The target is a polyketide cyclase/dehydrase from Mycobacteriales.

Target sequence: MIDVEDSTVIERPVGDVFSFIADQTNGPRWQDGLDEVVRITDGPIGVGTRHRAVRRFLGRRLGIDNEYIAFEPDREVTFTGGTASMTFKFTYRTAPSGSGTRVSGHMRMNQSGILARIDRLTAWQLKREMRKNFADLKRLMEDGRPGE

Starting minibinder sequence: QDFESFEELFEMFKELIEVMLEFLKQGKENGFDFNEEEEEFKKDLKELRKELDENPADIDDKEDLIELMEILFFPFVFFYFQR

The predicted pose of the binder on its target:
Amino acid sequence: MIDVEDSTVIERPVGDVFSFIADQTNGPRWQDGLDEVVRITDGPIGVGTRHRAVRRFLGRRLGIDNEYIAFEPDREVTFTGGTASMTFKFTYRTAPSGSGTRVSGHMRMNQSGILARIDRLTAWQLKREMRKNFADLKRLMEDGRPGE
Amino acid sequence: QDFESFEELFEMFKELIEVMLEFLKQGKENGFDFNEEEEEFKKDLKELRKELDENPADIDDKEDLIELMEILFFPFVFFYFQR
């Protein structure tokens, strides 16, 4: 079981931060590893909301779907996804921190088959990517140009 | 979970290459039709594996190794998702 977390403080109101990160179609704006995120389901964001995250690699368009399984406005969202070889559950949490927001991410992942040989590397890479993404999110939101 | 030494990170990078090569082999055995870029990538991985084994002293910069792993790792993990 891979289990990694990280957090940062963003000097913006919690409602702005949570609303921005809970809409995964904003992901490519702050997560370098994403080429596109498409909303699959219609209606208000909440439990049952599904997105498709897309990367391009070696001339191939690679996509993975995820589904929101927990959703508390301005506090928490959890989504799950995966394939036959890998499953994950990811949680964003937000809370007031002074005049800003502490945002945290928590990745729980299981890899099977040949991927299980690199669990330690996977955990290390996930932590590094999460830290980079949170730094980019903080920069993006604090520049006065939040996700729109 | 950090890697404390270059040698530890270097061994994990070699393991990543082996996992990637085994994945590509299994995909082909199960009938996955790899494109030209993917076949060339497989050749490049085999050559990289050989170079790392023969010239380990040429790769002594931890940051360069980290950068290579970041470029290769997450696109590869998502590649499994096409199956």
């Amino acid at each position: 079981m891979i289990d990694v977390e990280d957090s940062t403080v963003i000097e913006r109101p919690v409602g702005d931060v949570f609303s921005f990160i809970a809409d995964q179609t904003n992901g490519p704006r702050w997560q370098d590893g994403l080429d596109e995120v498409v909303r699959i389901t219609d209606g208000p964001i909440g439990v049952g909301t599904r997105h498709r995250a897309v990367r391009r690699f070696l001339g191939r368009r690679l996509g993975i779907d995820n589904e929101y399984i927990a959703f508390e406005p301005d506090r928490e969202v959890t989504f799950t996804g995966g394939t036959a070889s890998m499953t994950f559950k990811f949680t964003y949490r937000t809370a007031p921190s002074g005049s800003g927001t502490r945002v945290s991410g928590h990745m729980r992942m299981n890899q099977s088959g040949i991927l299980a040989r690199i669990d330690r590397l996977t955990a290390w890479q996930l932590k590094r990517e999460m830290r980079k993404n949170f730094a980019d999110l903080k920069r993006l939101m604090e520049d006065g140009r939040p996700g729109e | 979970q950090d890697f404390e030494s270059f040698e530890e990170l270097f061994e994990m990078f070699k393991e990543l290459i082996e996992v990637m090569l085994e994945f590509l082999k299994q995909g082909k055995e199960n009938g996955f039709d790899f494109n030209e870029e993917e076949e060339e990538f497989k050749k490049d991985l085999k050559e990289l594996r050989k170079e790392l084994d023969e010239n380990p002293a040429d790769i002594d910069d931890k940051e360069d190794l980290i950068e290579l792993m970041e470029i290769l790792f997450f696109p590869f993990v998502f590649f499994y998702f096409q199956r």

All structures and effects on binding described here are computed predictions, not measurements.

Trial 1 makes the changes Q1D, S5E, F73Y and Q82E. This binder is expected to bind less avidly than the starting design, which is kept. Binder F73, in helix 3, lies against target T122 and Q125, while the other three positions make little or no contact. The variant has no reliable pose, and the loss cannot be assigned to any one change.

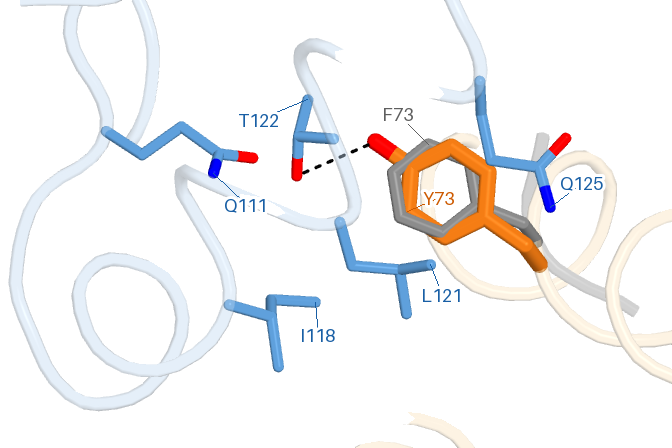
Binder F73Y near target I118, L121, T122 and Q125, with the old side chain in gray, the new one in orange and target residues in blue. Throughout, dashed lines are the polar contacts of just the one model drawn; the text goes by what most predictions agree on, which may be fewer bonds.

Trial 2 introduces E38R and F74Y, and modeling suggests that the binder loses much of its affinity. Binder E38 forms a salt bridge with target R60, and binder F74 rests on target Q125, L126 and E129. The new arrangement is uncertain, but arginine may repel the former salt-bridge partner, and the tyrosine hydroxyl may be hard to accommodate.

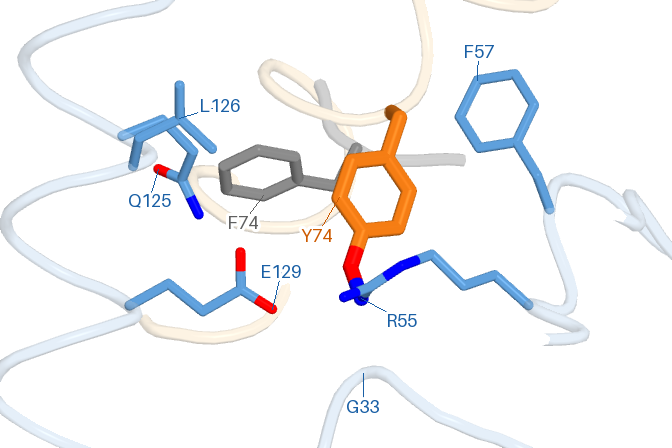
Binder F74Y with target F57, Q125, L126 and E129.

With E38D and F74L introduced in trial 3, predicted affinity falls sharply. The variant cannot be placed with confidence. Aspartate keeps the charge and leucine the hydrophobicity, but both are smaller than the residues they replace. Reach toward target R60, a broad ring against the target helix, or both may therefore matter.

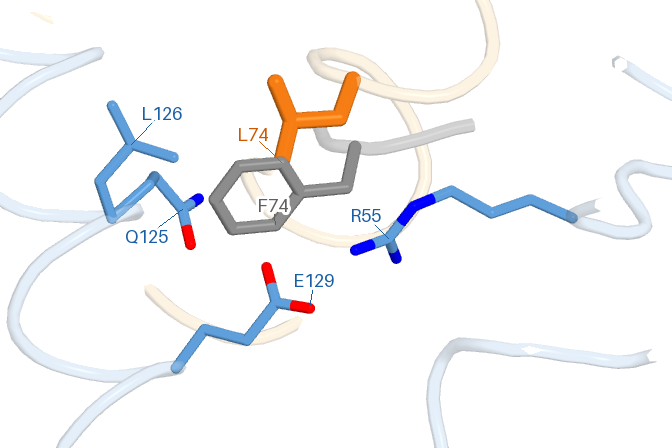
Binder F74L with target R55, Q125, L126 and E129.

Trial 4 pairs D2Y with F34W. Judged against the starting design, the pair confers diminished predicted binding. Both are binder loop positions: D2 grazes target R120 and W124, and F34 grazes target R60. Such faint contacts do not explain the loss, and the variant offers no dependable pose to inspect.

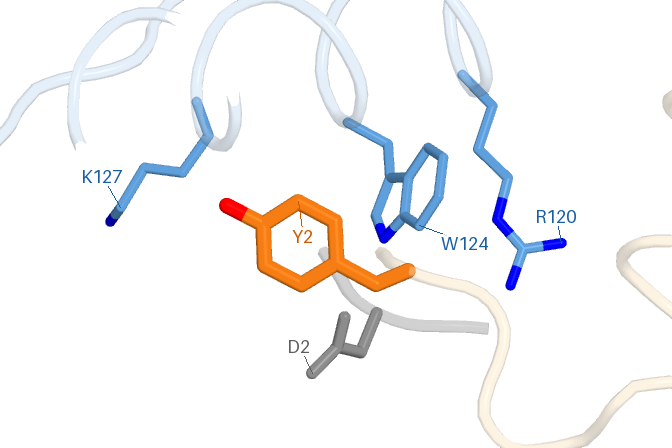
Binder D2Y, laid onto the earlier design's pose, with target R120, W124 and K127.

Trial 5, L9N with E22A, is a predicted regression from the starting design. In binder helix 1, L9 contacts target W124 and E22 contacts target I114. Where the variant sits is unclear, but a polar asparagine is plausibly a poor partner for the tryptophan ring, and alanine offers less packing surface than glutamate.

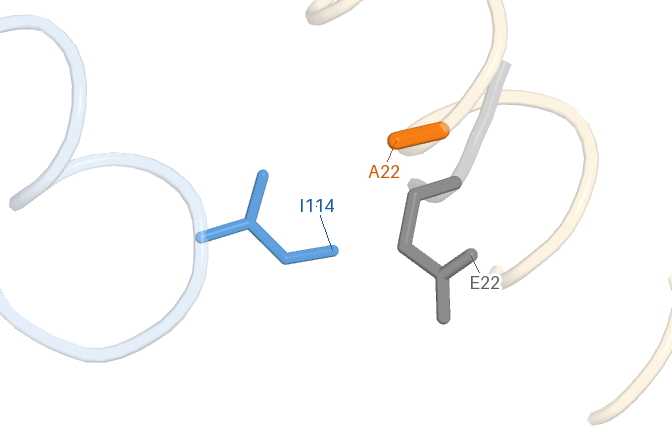
Binder E22A beside target I114.

In trial 6, the variant carrying Q1T, L16I, F79Y and F81L is computed to be a weaker binder than the starting design. Binder L16 packs against target L121, and binder F79 against target L62; the other two positions make only glancing contact. Altered branching or an added hydroxyl could disturb these nonpolar pairings, though no trustworthy pose emerges to show it.

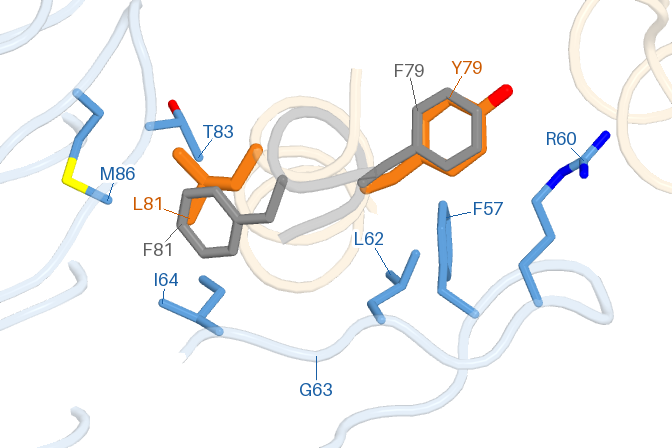
Binder F79Y and F81L with target F57, L62, T83 and M86.

Trial 7 tests V77E and Y80F. This binder is expected to bind less avidly than the starting design, still the best so far. Neither original residue touches the target consistently, and the variant's placement is unresolved, so the contacts leave this result unexplained.

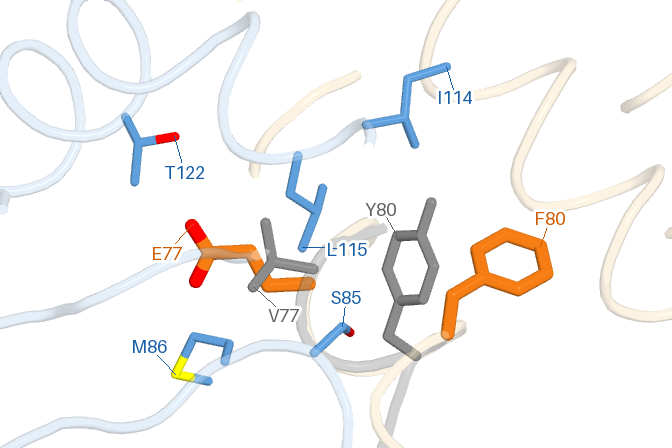
Binder Y80F and V77E with target S85, M86, I114, L115 and T122.

Trial 8 introduces P75E and Q82E, and modeling suggests that the binder gains affinity. Binder E75 keeps the proline's contact with target F57 and adds a salt bridge to target R60. Binder position 82, which only brushed target G63, now lies against that same arginine. Acidic side chains suit this basic patch, and removing a proline may also steady helix 3, although the two changes are not tested apart.

The pose shifts as well. Binder F3 leaves target R120, L121 and W124, while binder M12, L16 and F73 gain contacts with target R120, I118 and L121, respectively. Both changes are carried forward.

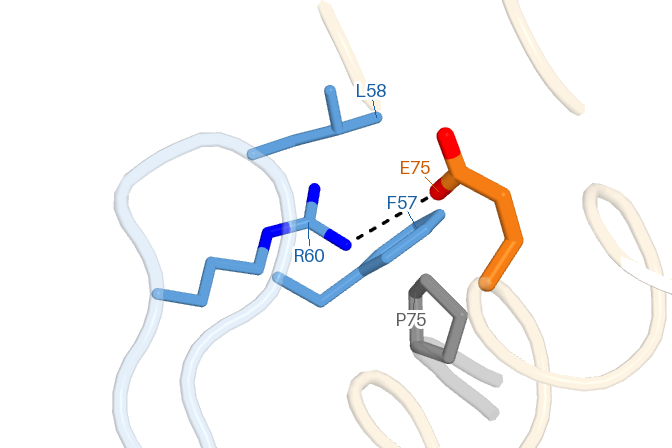
Binder P75E with target F57, L58 and R60, the old binder laid onto the new pose.

With E4L and M69I introduced in trial 9, predicted affinity rises. Binder E4 scarcely reached target W124, whereas L4 packs against it. Binder I69 keeps the methionine's contact with that tryptophan and also reaches target L121. The added hydrophobic packing seems to outweigh the loss of the salt bridge from binder E75 to target R60. This becomes the best design so far.

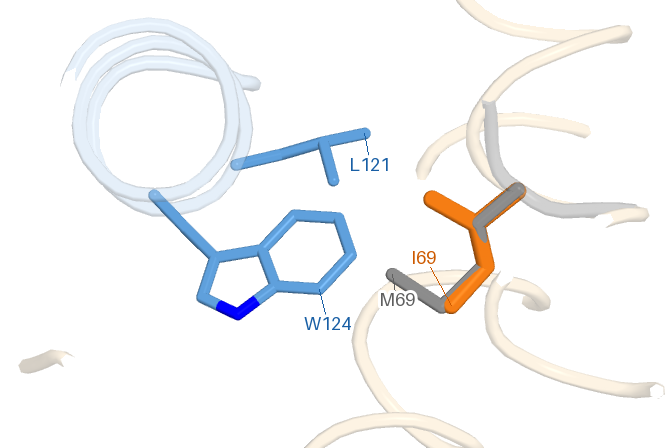
Binder M69I with target L121 and W124.

Trial 10 pairs E67K with Y80V. Judged against the best design so far, they confer diminished predicted binding and are dropped. Binder Y80 by now spans target S85, I114 and L115, but valine reaches only the last of these. Binder position 67 makes no lasting contact in either form, so the missing ring is the likelier cause. Among other adjustments, target R117 trades its salt bridge with binder E15 for one with binder E22.

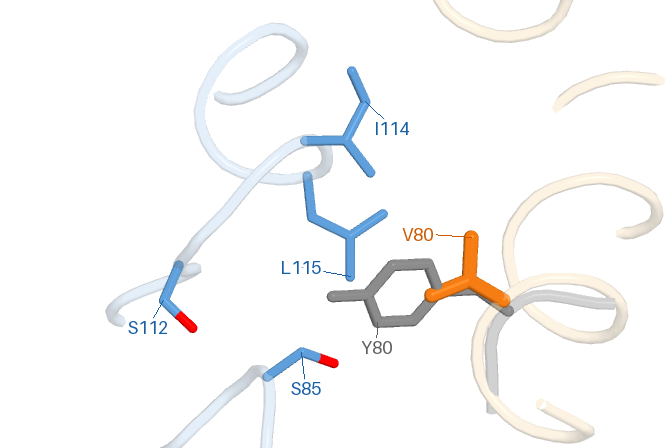
Binder Y80V with target S85, S112, I114 and L115.

Trial 11, combining M12L, E22L, E70Q and F79L, is a predicted improvement on the best design so far. Binder L12 stays on target R120 and L121 but gives up target W124. Binder L22 packs against target I114, where the glutamate only skimmed target R117. Binder Q70 exchanges a salt bridge to target R128 for a hydrogen bond to target Q125 and contact with target W124, and binder D2 now pairs with the freed arginine. Binder L79 loses the phenylalanine's contact with target R60. All four changes are kept, and the credit belongs to the set.

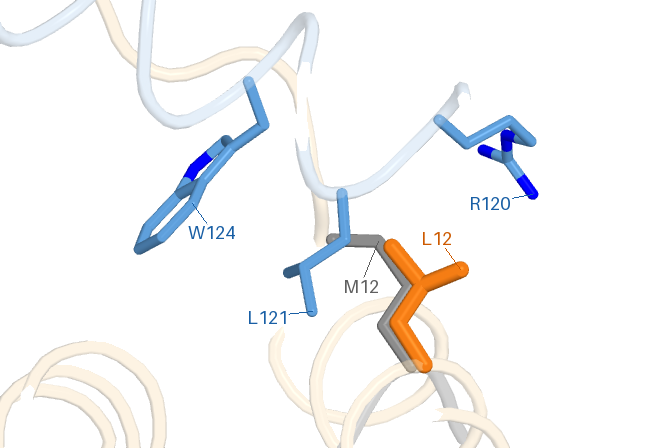
Binder M12L with target R120, L121 and W124.

In trial 12, the variant carrying L4V, F23M, F78W and E82Y is computed to be a far weaker binder than the best design so far. It has no settled pose, and every change alters an existing contact. Binder F78 nestles among target R55, R56, F57, R60, R61 and L62, where tryptophan may be too bulky. Tyrosine cannot reproduce the salt bridge from binder E82 to target R60. The smaller residues at binder positions 4 and 23 may also cover target W124 and I114 less well.

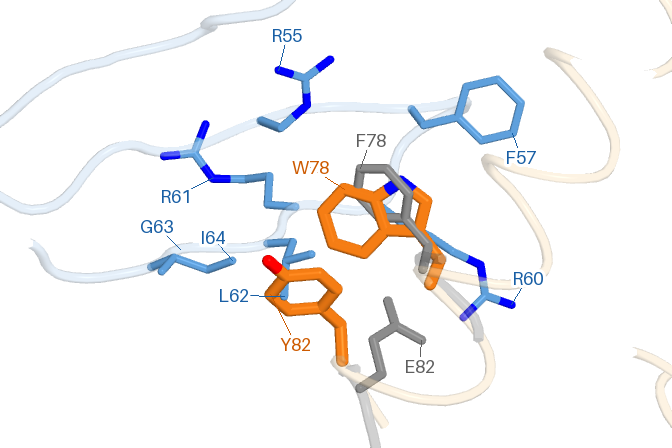
Binder F78W and E82Y, laid onto the earlier design's pose, with target R55, F57, R60 and L62.

Trial 13 tests D2L and Y80V. This binder is expected to bind much less avidly than the best design so far. Binder D2 hydrogen-bonds to target W124 and pairs with target R128, while binder Y80 hydrogen-bonds to target S85 in addition to its packing. The variant's geometry is uncertain, but neither aliphatic side chain can supply these polar interactions.

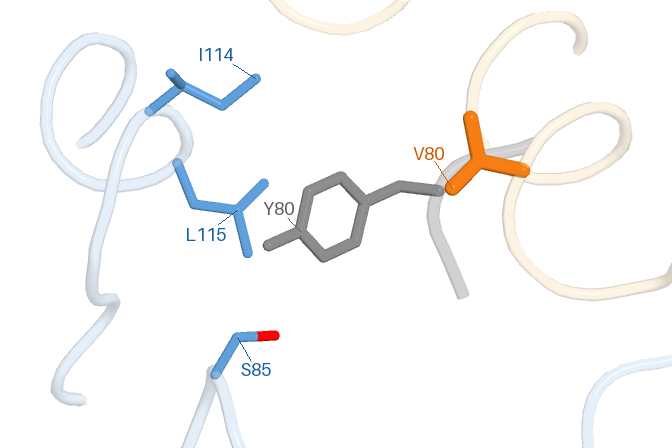
Binder Y80V, laid onto the earlier design's pose, with target S85, I114 and L115.

Trial 14 introduces L9I and F81M, and modeling suggests a large loss of affinity. Binder L9 rests on target W124, which isoleucine hardly reaches. Binder F81 lies among target L62, T83, M86 and L115, of which methionine retains only M86. Binder Q70, E75 and F78 lose packing too. Both replacements are hydrophobic, which suggests that shape matters at one or both sites.

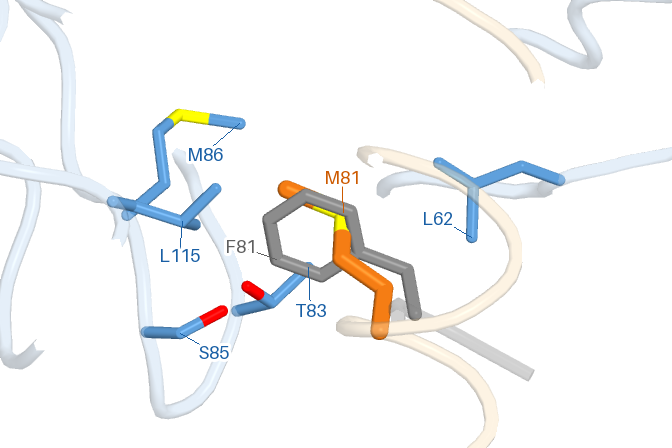
Binder F81M with target L62, T83, M86 and L115.

With D2Y and L9Y introduced in trial 15, predicted affinity falls steeply. No convincing pose is found. Both original binder residues touch target W124, so two new rings may crowd it, and tyrosine at binder position 2 lacks the charge that pairs with target R128.

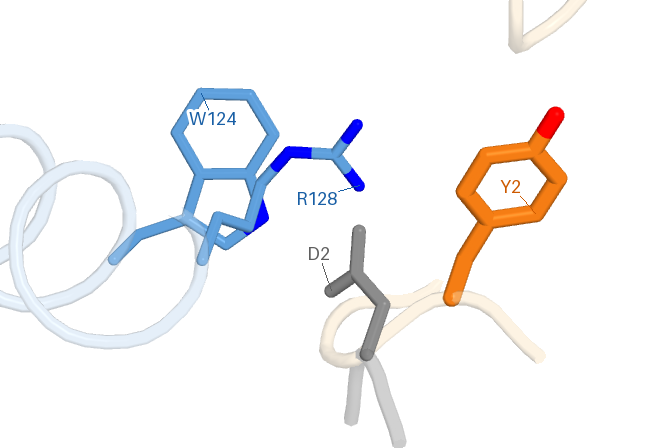
Binder D2Y, laid onto the earlier design's pose, with target W124 and R128.

Trial 16 pairs D2R with E18D. Judged against the best design so far, they confer greatly diminished predicted binding. Binder E18 only grazes target R117, so suspicion falls on binder position 2, where a positive charge would face target R128. Without a reliable pose, that repulsion remains an inference.

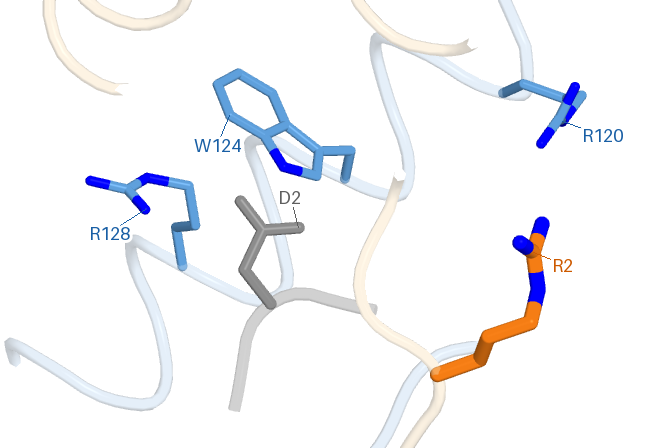
Binder D2R, laid onto the earlier design's pose, with target R120, W124 and R128.

Trial 17, D2K with F81L, is a large predicted regression from the best design so far. The binder's placement is again in doubt. Lysine reverses the charge next to target R128, and leucine may underfill the space among target L62, T83, M86 and L115. Either could account for the loss.

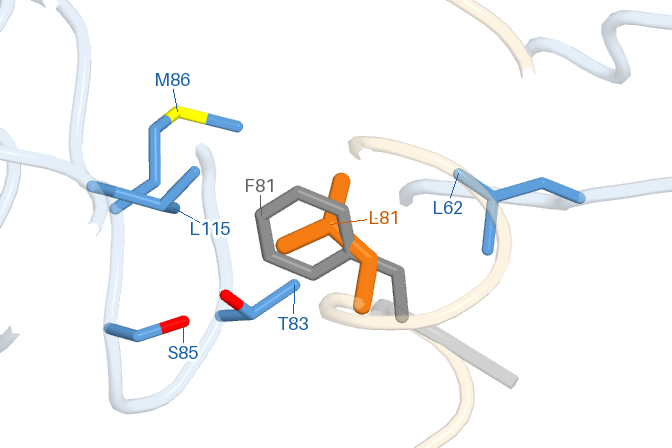
Binder F81L with target L62, T83, M86 and L115.

In trial 18, the variant carrying E15I and E37Y is computed to be a much weaker binder than the best design so far, which remains that of trial 11. Binder E15 forms a salt bridge with target R117, whereas binder E37 no longer has a steady partner. Losing the bridge is a plausible cause, though the variant cannot be positioned well enough to confirm it.

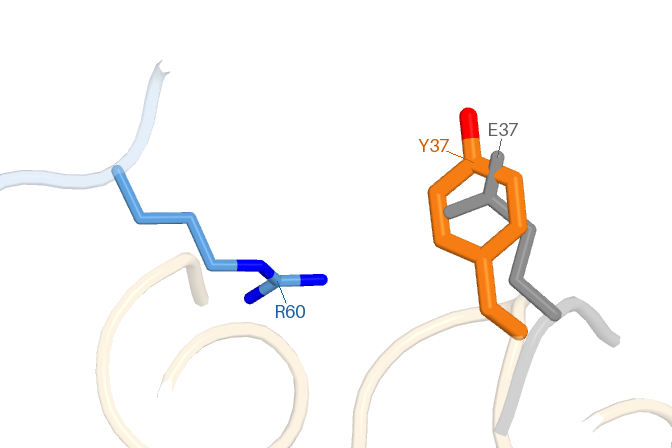
Binder E37Y, laid onto the earlier design's pose, with target R60.

Trial 19 tests F23Y and F73Y. This binder is expected to bind more avidly than the best design so far, and both changes are kept. Binder Y23 remains on target I114. Binder Y73 keeps target L121, T122 and Q125 and extends to target I118, while binder F3 gains contact with target R128. Neither hydroxyl shows a hydrogen bond to the target, so fuller packing may explain the gain. F73Y also appeared in the predicted loss of trial 1, with different companions and before the pose shifted: a losing combination does not rule out each of its members.

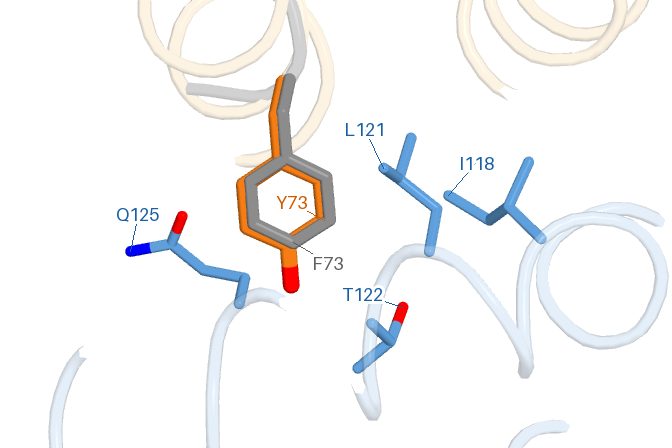
Binder F73Y with target I118, L121, T122 and Q125.

The design from trial 19 is the best overall, with a confidently modeled interface and far better predicted binding than the start. It carries E4L, M12L, E22L, F23Y, M69I, E70Q, F73Y, P75E, F79L and Q82E.

Final sequence: QDFLSFEELFELFKELIEVMLLYLKQGKENGFDFNEEEEEFKKDLKELRKELDENPADIDDKEDLIELIQILYFEFVFLYFER

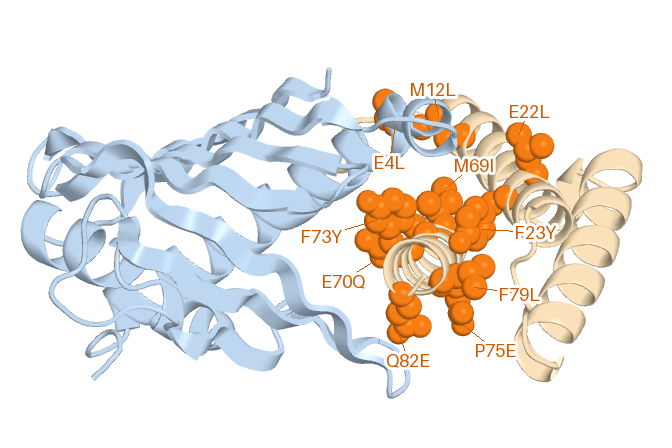
The whole final complex, with the target in pale blue, the binder in pale orange and side chains that differ from the start as orange spheres.

Against this target, the predictions favor hydrophobic cover along the helical face formed by target I114, I118, L121 and W124. The binder supplies it with aliphatic L4, L9, L12, L16, V19, I66 and I69 and aromatic Y23, Y73 and F76. They also favor rings toward the target's strands and adjoining loops: binder F74 and F78 at target F57, binder Y80 at target S85, and binder F81 at target L62 and M86. Around this packing, acidic binder residues D2, E15 and E82 meet target R128, R117 and R60, respectively, and binder Q70 hydrogen-bonds to target Q125.

The predictions disfavor combinations that remove or reverse those charges, replace binder L9, shrink the rings at binder positions 74, 80 or 81, or enlarge the one at 78. Because every trial changes several residues, these preferences are best supported where they recur, as with the binder's aspartate at 2, leucine at 9 and aromatic side chains at 80 and 81.